The target is the RutC family protein YoaB: MPITRLGTDANPNMASAVVHNGILTTMGVIDVTKDANLEQQAQNILDKIDALLKEGGTDKSKLLTANIWLKDIGRDFAPFNTVWQKWILPDNKPIRACVEANLAFPQLLVEIQVTAAVE

The starting binder is a nanobody, numbered sequentially along its chain: EVQLVESGGGLVQAGDSLRLSCTASGRDLEYDAVAWFRQAPGKEREFVSVIRSIIELKDYADSVRGRFSISADSAKNTVYLQMNSLKPEDTAVYYCAVRTNSFFFFPRKESFYDHWGQGTQVTVSS

Computed backbone of the complex, before any changes:
Amino acid sequence: MPITRLGTDANPNMASAVVHNGILTTMGVIDVTKDANLEQQAQNILDKIDALLKEGGTDKSKLLTANIWLKDIGRDFAPFNTVWQKWILPDNKPIRACVEANLAFPQLLVEIQVTAAVE
Amino acid sequence: EVQLVESGGGLVQAGDSLRLSCTASGRDLEYDAVAWFRQAPGKEREFVSVIRSIIELKDYADSVRGRFSISADSAKNTVYLQMNSLKPEDTAVYYCAVRTNSFFFFPRKESFYDHWGQGTQVTVSS
């Protein structure tokens, strides 16, 4: 099966997503909007994920996995879950891991990577 | 309202260097995608270089990689294009462009950018 790569010109170090064997996998998606708080970063990231899924021929009803990295899980787990719960589809929830990590740049509060099935 | 002002163009000889500047009002360039494009007579406008300072991202068109470098001074809200080892083929009007709101980052595409300066002429004689 061929590998399709999306967003190959956006960053010299990576593609935005790949599709292989019926699975779309995104990059770790971040948001660098000036002065964005955790909820704003999370919502902007989820909007970007929606757009990547659509470009790859799928949508969030087909999510398989989600990895979430939070800079400060003690502070941000609850507000993140509020944004997340509004975004996911109750009957089509992905499996999820949500952990604490230092992120590549100090303004980043959250990073999300997902996989989804492509028909 | 975003306003971009380019400066530093001119007439030089092959092998010379020039530094172009792009200064903005109405936006904090540190958070924006800021690019240089150029248009030679009779040609389409083409990508030269991009910077997104907040995530330390820089990229270059293959035709200028190794000769041009892009940088920023956040205190002056200014982006620079240092052009070394200039060739007659680099003759063009150079434009500064910024993307102020984006779902995705398509830094090499002209249509990605929503605000443009008026351009500065660079002429390289042989």

All structures and outcomes here are computer predictions, and nothing has been measured in a laboratory.

## Step 1: Positions 57 and 59

The binder's CDR2 receives phenylalanine in place of Leu57 and alanine in place of Asp59. The starting design, the first template, has no reliable pose from which to read contacts. Against it, the variant loses on predicted affinity. Its own pose is also uncertain, leaving the loss unexplained.

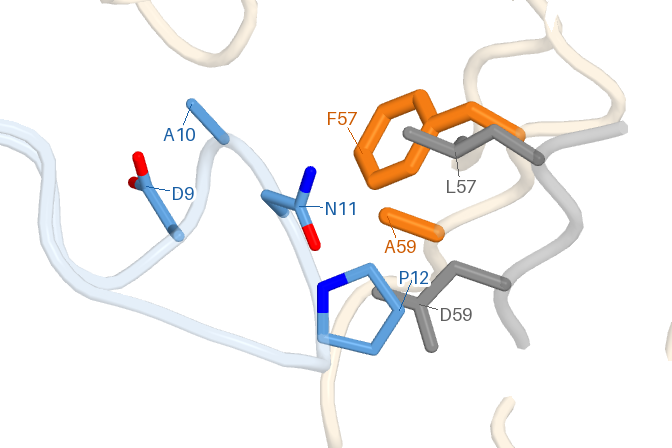
Phe57 and Ala59 near target Asp9 to Pro12, with old side chains gray, new ones orange and target residues blue. Each close-up shows one of several predicted models, with close polar atoms joined by dashes; a bond that most other predictions lack is treated as absent in the text.

## Step 2: Positions 102 and 104

CDR3 takes aspartate in place of Ser102 and isoleucine in place of Phe104, neither of which has known contacts. Versus the template, the pair is predicted to bind better and is carried forward.

A defined pose emerges. Asp102 forms a salt bridge with target Lys48 and a hydrogen bond to the Val32 backbone, despite the like charge of nearby target Asp31. Ile104 lies against target Lys48 and Leu52. Charge pairing beside nonpolar packing plausibly anchors the loop to this helix.

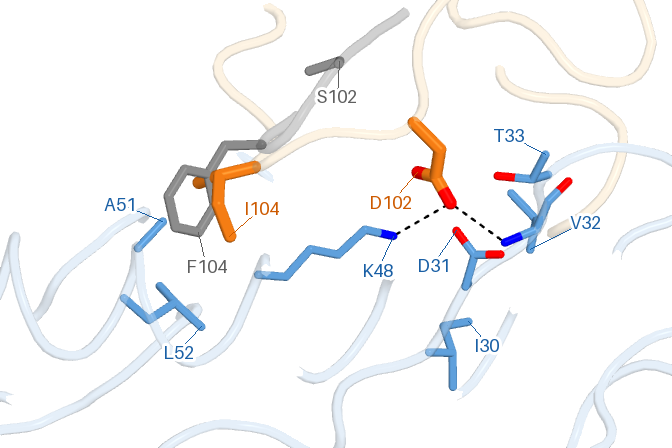
Asp102 and Ile104 with target Asp31, Val32, Lys48 and Leu52.

## Step 3: Positions 57 and 106 to 108

Isoleucine goes in place of Leu57, which rests on target Asn11 and Pro12. Serine replaces Phe106, which grazes target Glu55; isoleucine replaces Pro107, on target Ala10; and lysine replaces Arg108, on target Asp9. Following these mutations, predicted binding is enhanced, and all four enter the template.

Ile57, Ile107 and Lys108 keep their predecessors' partners, while Ser106 brushes target Asp9 and Ala10. Ile107 adds a backbone-to-backbone hydrogen bond with Asp9, perhaps because it has the amide hydrogen that proline lacks. Binder Phe105 gains target Ala51, although Asp102 loses its hydrogen bond to Val32.

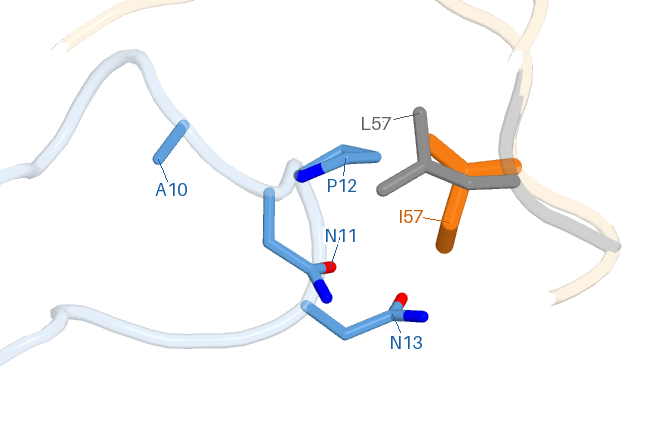
Ile57 beside target Ala10 to Asn13.

## Step 4: Positions 55 and 57

Methionine stands in place of Ile55, which contacts target Phe105, and phenylalanine in place of Ile57, on target Asn11 and Pro12. Swapped into the template, they severely impair modelled binding.

Met55 additionally reaches target Val32, and Phe57 reaches Ala10. However, binder Glu56 leaves target Phe105, Asp59 leaves Pro12, and Ile107 loses its backbone bond. The longer side chains may push their neighbors away from the target.

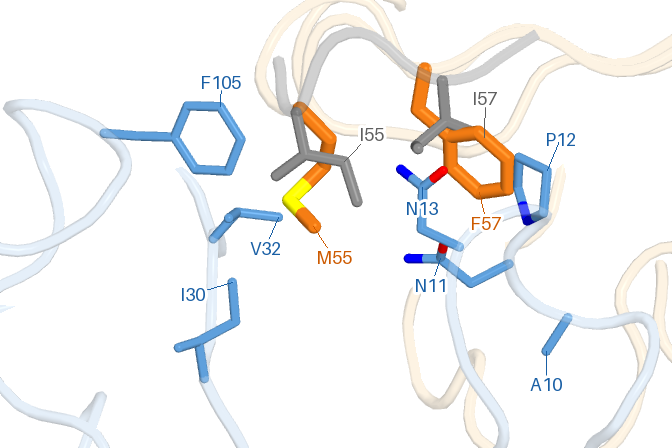
Met55 and Phe57 with target Ala10, Asn11, Pro12, Val32 and Phe105.

## Step 5: Positions 54, 55, 105 and 106

Valine goes in place of Ile54, on target Val32 and Gln107, and alanine in place of Ile55, on target Phe105. Glutamate replaces the binder's own Phe105, on target Ala51 and Glu55, and threonine replaces the lightly engaged Ser106. The prediction reads as a large loss in affinity.

No dependable pose remains. Reduced nonpolar packing and a new acid near target Glu55 are both plausible causes.

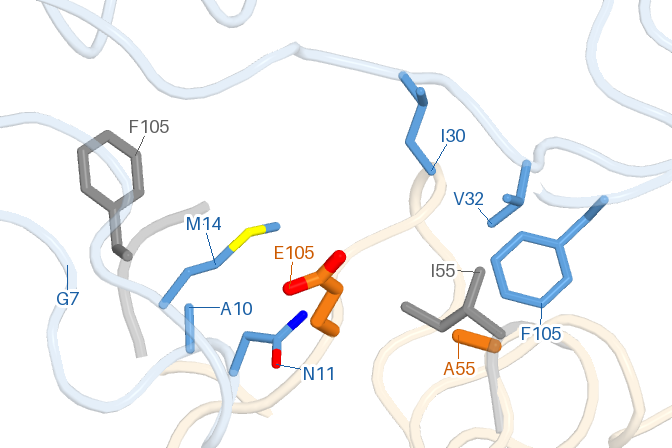
Glu105 and Ala55, laid onto the earlier pose, with target Ala10, Asn11, Val32 and Phe105.

## Step 6: Position 103

Proline goes in place of Phe103, which has no lasting target contact. Against the template, the variant wins on predicted affinity and is kept.

Pro103 only skims target Ala10, too little to explain the gain. Proline restricts backbone rotation and may hold Asp102 and Ile104 in a useful shape. In this new template, the Ile104 backbone hydrogen-bonds to target Ser16.

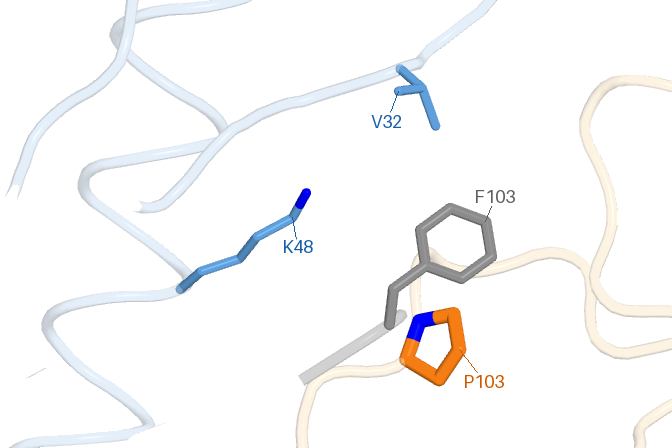
Pro103 with target Val32 and Lys48.

## Step 7: Positions 54 and 57

Valine stands in place of both Ile54 and Ile57. The former contacts target Val32 and Gln107, with a backbone hydrogen bond to Gln107; the latter covers Asn11 and Pro12. Versus the template, the variant is expected to bind worse.

Val54 keeps its packing but loses the hydrogen bond, and Val57 retains only Pro12. Binder Arg52 gains a hydrogen bond to the target's Ala10 backbone, apparently too little to offset the shorter side chains.

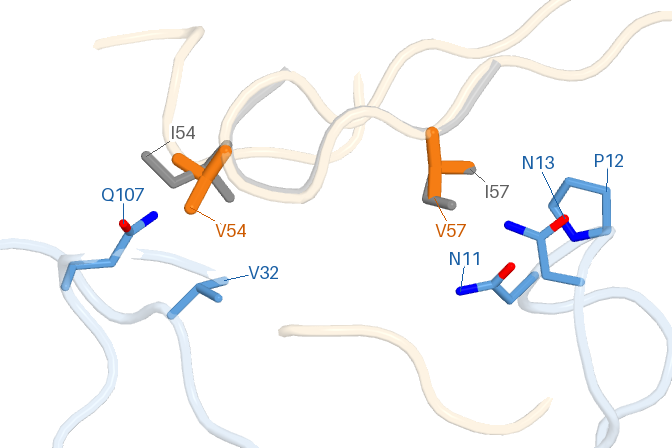
Val54 and Val57 with target Asn11, Pro12, Val32 and Gln107.

## Step 8: Four starting residues

Leucine returns in place of Ile57, serine in place of Asp102, phenylalanine in place of Ile104 and proline in place of Ile107. The outgoing residues engage the target's Asp9 to Pro12 loop, Ser16, Lys48 and Leu52. Following the reversions, computed binding is sharply reduced.

Leu57 keeps its partners, but Ser102 makes no stable contact, Phe104 merely grazes target Leu52 and Glu55, and Pro107 lacks the backbone bond. Binder Phe105 also leaves target Ala51, Leu52 and Glu55. CDR3 seems to lose its grip on the helix as a unit.

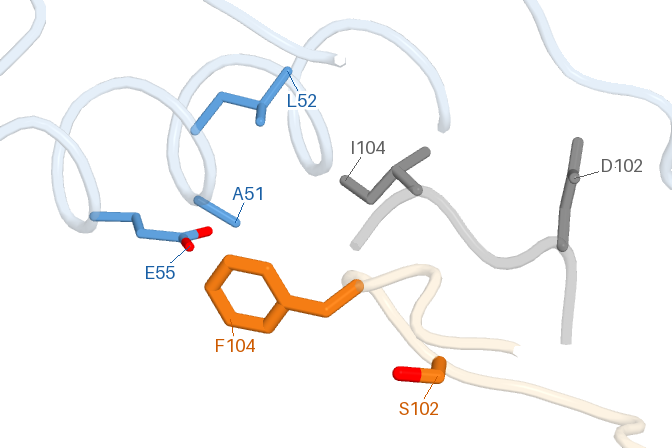
Phe104 and Ser102 with target Ala51, Leu52 and Glu55, the old binder laid onto the new pose.

## Step 9: Positions 31 and 104

Isoleucine goes in place of Tyr31, a CDR1 residue resting on target Lys34, and valine in place of Ile104, on target Lys48 and Leu52. Swapped into the template, the pair greatly impairs predicted binding.

Ile31 makes no steady contact, whereas Val104 keeps all its partners. The missing aromatic ring against the lysine is the visible suspect, but valine may also fill its site less fully.

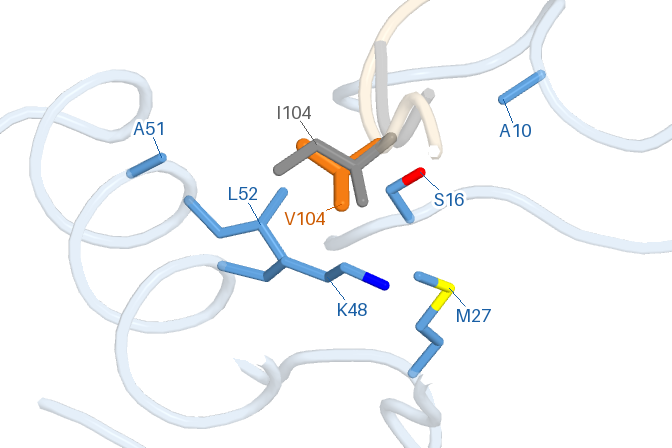
Val104 with target Ser16, Met27, Lys48 and Leu52.

## Step 10: Positions 104 and 105

Glycine stands in place of Ile104 and lysine in place of binder Phe105. Together the old residues cover target Lys48, Ala51, Leu52 and Glu55. The modelled verdict is a large loss in affinity.

The pose becomes uncertain. Lysine could in principle pair with Glu55, but that seemingly cannot make up for removing two hydrophobic side chains and loosening the backbone.

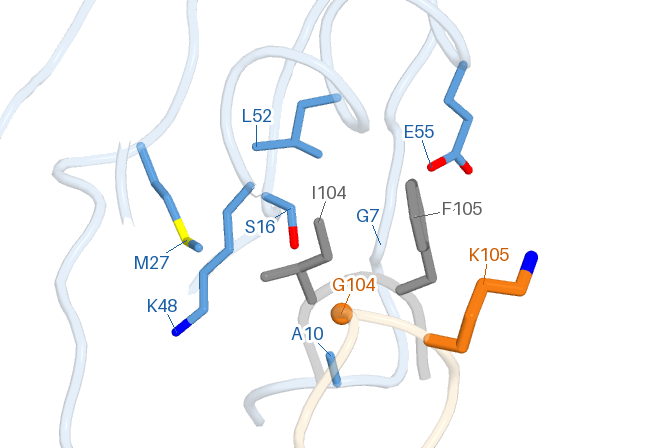
Gly104 and Lys105 with target Ser16, Lys48, Leu52 and Glu55.

## Step 11: Position 31

Tryptophan goes in place of Tyr31, whose only partner is target Lys34. Against the template, the variant roughly ties on predicted affinity, and tyrosine stays.

The larger ring spans target Val32, Thr33, Lys34 and Gln107, and binder Asp102 gains contact with Val32. The site evidently has room, but broader contact alone brings no clear benefit.

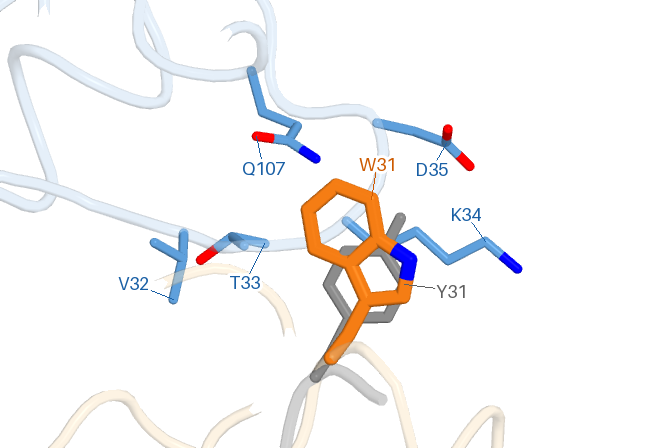
Trp31 with target Val32, Thr33, Lys34 and Gln107.

## Step 12: Positions 54, 59, 105 and 107

Glycine goes in place of both Ile54, on target Val32 and Gln107, and Asp59, on target Pro12. Methionine replaces binder Phe105, on the helix, and leucine replaces Ile107, on target Asp9 and Ala10. Versus the template, the variant is predicted to bind far worse.

It has no trustworthy pose. The glycines remove packing and may loosen CDR2, though the CDR3 mutations could contribute as well.

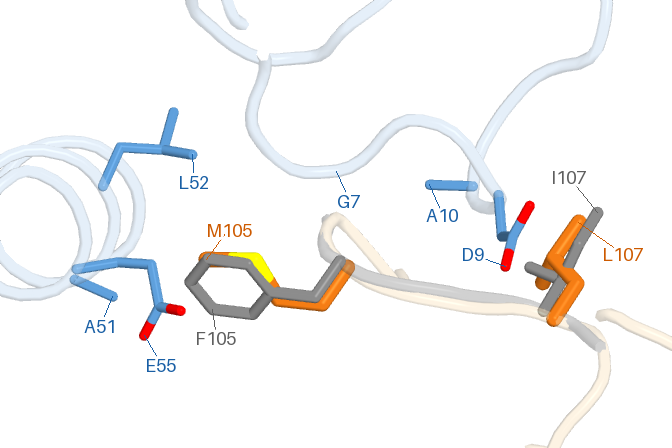
Met105 and Leu107 with target Asp9, Ala10, Ala51, Leu52 and Glu55.

## Step 13: Positions 59 and 103

Tyrosine stands in place of Asp59, on target Pro12, and isoleucine in place of Pro103, which skims target Ala10. Following these mutations, expected binding is much reduced.

Both contacts persist, and binder Ser106 even gains a hydrogen bond to target Asp9, so contacts do not explain the drop. Losing proline's restraint would fit step 6, but tyrosine may share the responsibility.

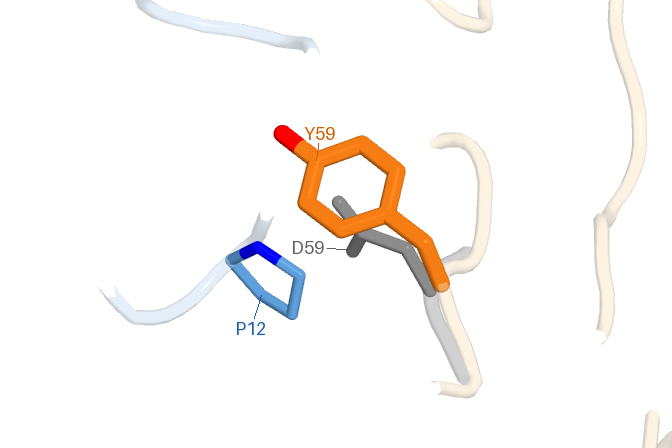
Tyr59 beside target Pro12.

## Step 14: Positions 31 and 112

Tryptophan again goes in place of Tyr31, on target Lys34, now with lysine in place of Phe112, which has no stable target contact. Swapped into the template, the pair boosts predicted binding, and both are retained.

Trp31 covers the same four residues as in step 11, while Lys112 stays clear of the target. Since tryptophan alone ties, lysine appears to make the difference, alone or with Trp31. Its effect may be indirect, perhaps through the shape of CDR3.

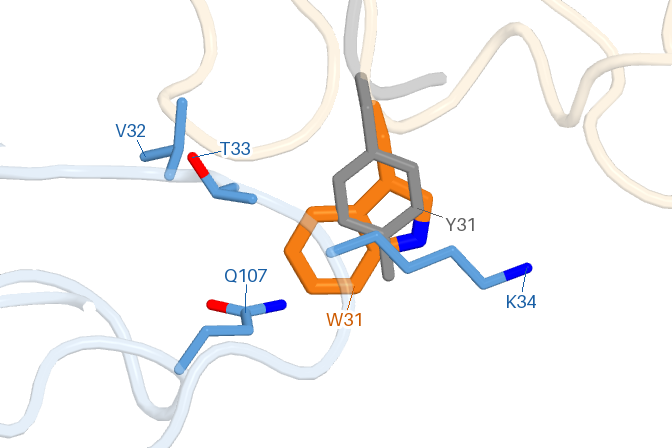
Trp31 against target Val32, Thr33, Lys34 and Gln107.

## Step 15: Positions 52 and 54

Leucine goes in place of Arg52, which brushes target Val32, and tyrosine in place of Ile54, on target Val32 and Gln107. The computation points to a large loss in affinity.

Tyr54 adds target Phe105 and a hydrogen bond to the Gln107 backbone, but Leu52 makes no lasting contact and Trp31 loses target Thr33. The ring may crowd this patch, or arginine may have been supporting the binder's loops.

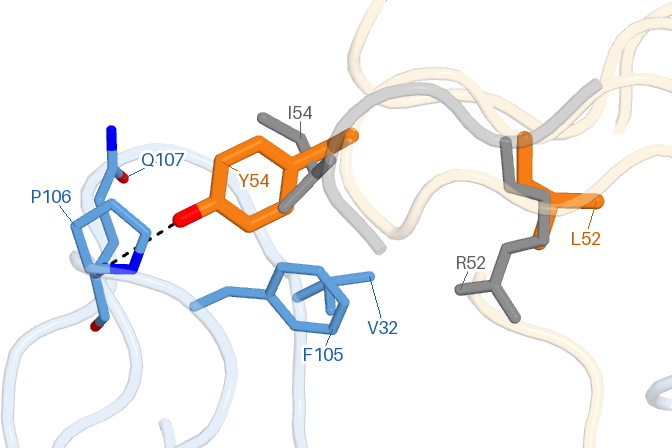
Tyr54 and Leu52 with target Val32, Phe105, Pro106 and Gln107.

## Step 16: Positions 52, 58, 102 and 104

Phenylalanine stands in place of Arg52 and methionine in place of Lys58, which lightly touch target Val32 and Pro12, respectively. Threonine replaces Asp102, the salt-bridge partner of target Lys48, and leucine replaces Ile104, on Lys48 and Leu52. Against the template, the variant loses on modelled affinity.

Phe52 settles on Val32, while Met58 and Leu104 keep the old contacts. Thr102 offers Lys48 only a neutral hydrogen bond, and binder Phe105 loses target Ala51. A weaker hold on the helix is a likely cause.

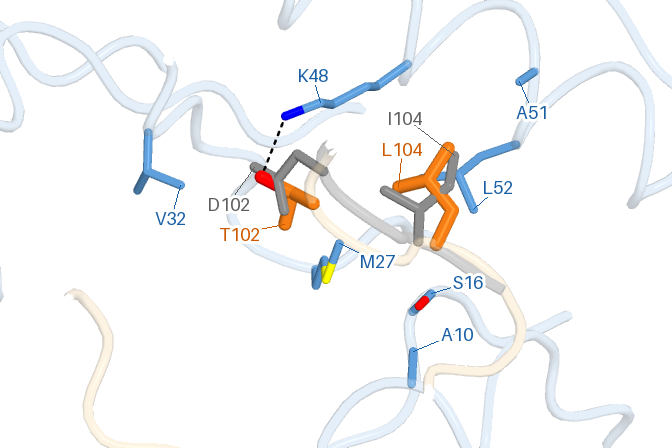
Leu104 and Thr102 with target Ser16, Lys48, Ala51 and Leu52.

## Step 17: Position 106

Arginine goes in place of Ser106, which grazes target Asp9 and Ala10. Versus the template, it is predicted to bind worse.

Arg106 gains a salt bridge with target Glu55 and a backbone hydrogen bond to Asp9. Yet Ile107 loses its own bond to Asp9, and Asp59 leaves target Pro12. Reaching the helix may shift the binder off this target loop, at a cost that an exposed salt bridge does not repay.

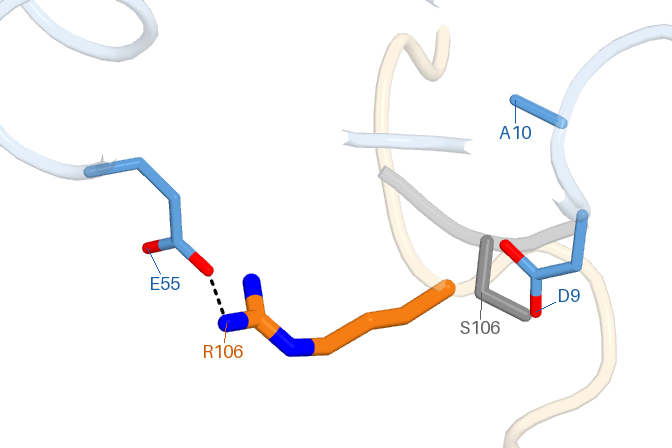
Arg106 with target Asp9, Ala10 and Glu55.

## What the target asks of a binder

The best design comes from step 14, with a confident modelled interface and far better predicted binding than the start: EVQLVESGGGLVQAGDSLRLSCTASGRDLEWDAVAWFRQAPGKEREFVSVIRSIIEIKDYADSVRGRFSISADSAKNTVYLQMNSLKPEDTAVYYCAVRTNDPIFSIKKESKYDHWGQGTQVTVSS

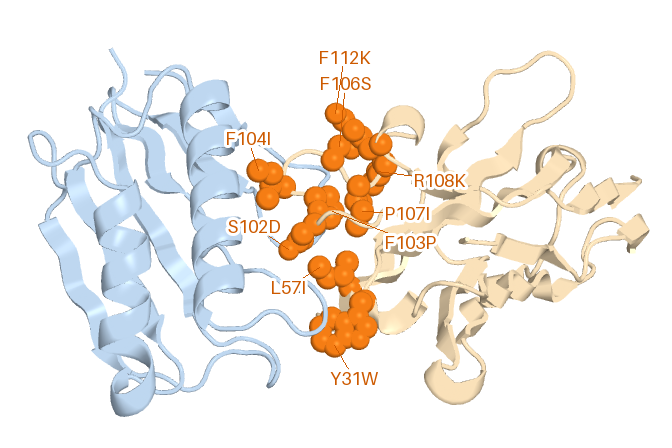
The final complex, with the target pale blue, the binder pale orange and mutated side chains as orange spheres.

At the target's Lys48 to Glu55 helix, the predictions favor an acid at binder position 102, an aliphatic side chain at 104 and phenylalanine at 105, with proline at 103 probably shaping the loop. Along the target's Asp9 to Pro12 loop, they favor Ile107 with its free backbone amide, a small residue at 106, and the contacts of Ile57, Asp59 and Lys108.

Around target Val32, Lys34, Phe105 and Gln107, the preference is for isoleucines at binder positions 54 and 55 and an aromatic ring at 31. Binder Asp28 pairs with Lys34, Glu56 rests on target Phe105, and Lys112 seems to help without direct contact.

The predictions discourage shrinking or enlarging the CDR2 isoleucines, putting charge at binder position 105, and adding contacts that displace existing ones. Most of these preferences rest on combined mutations, so they are firmer for groups of residues than for any single one.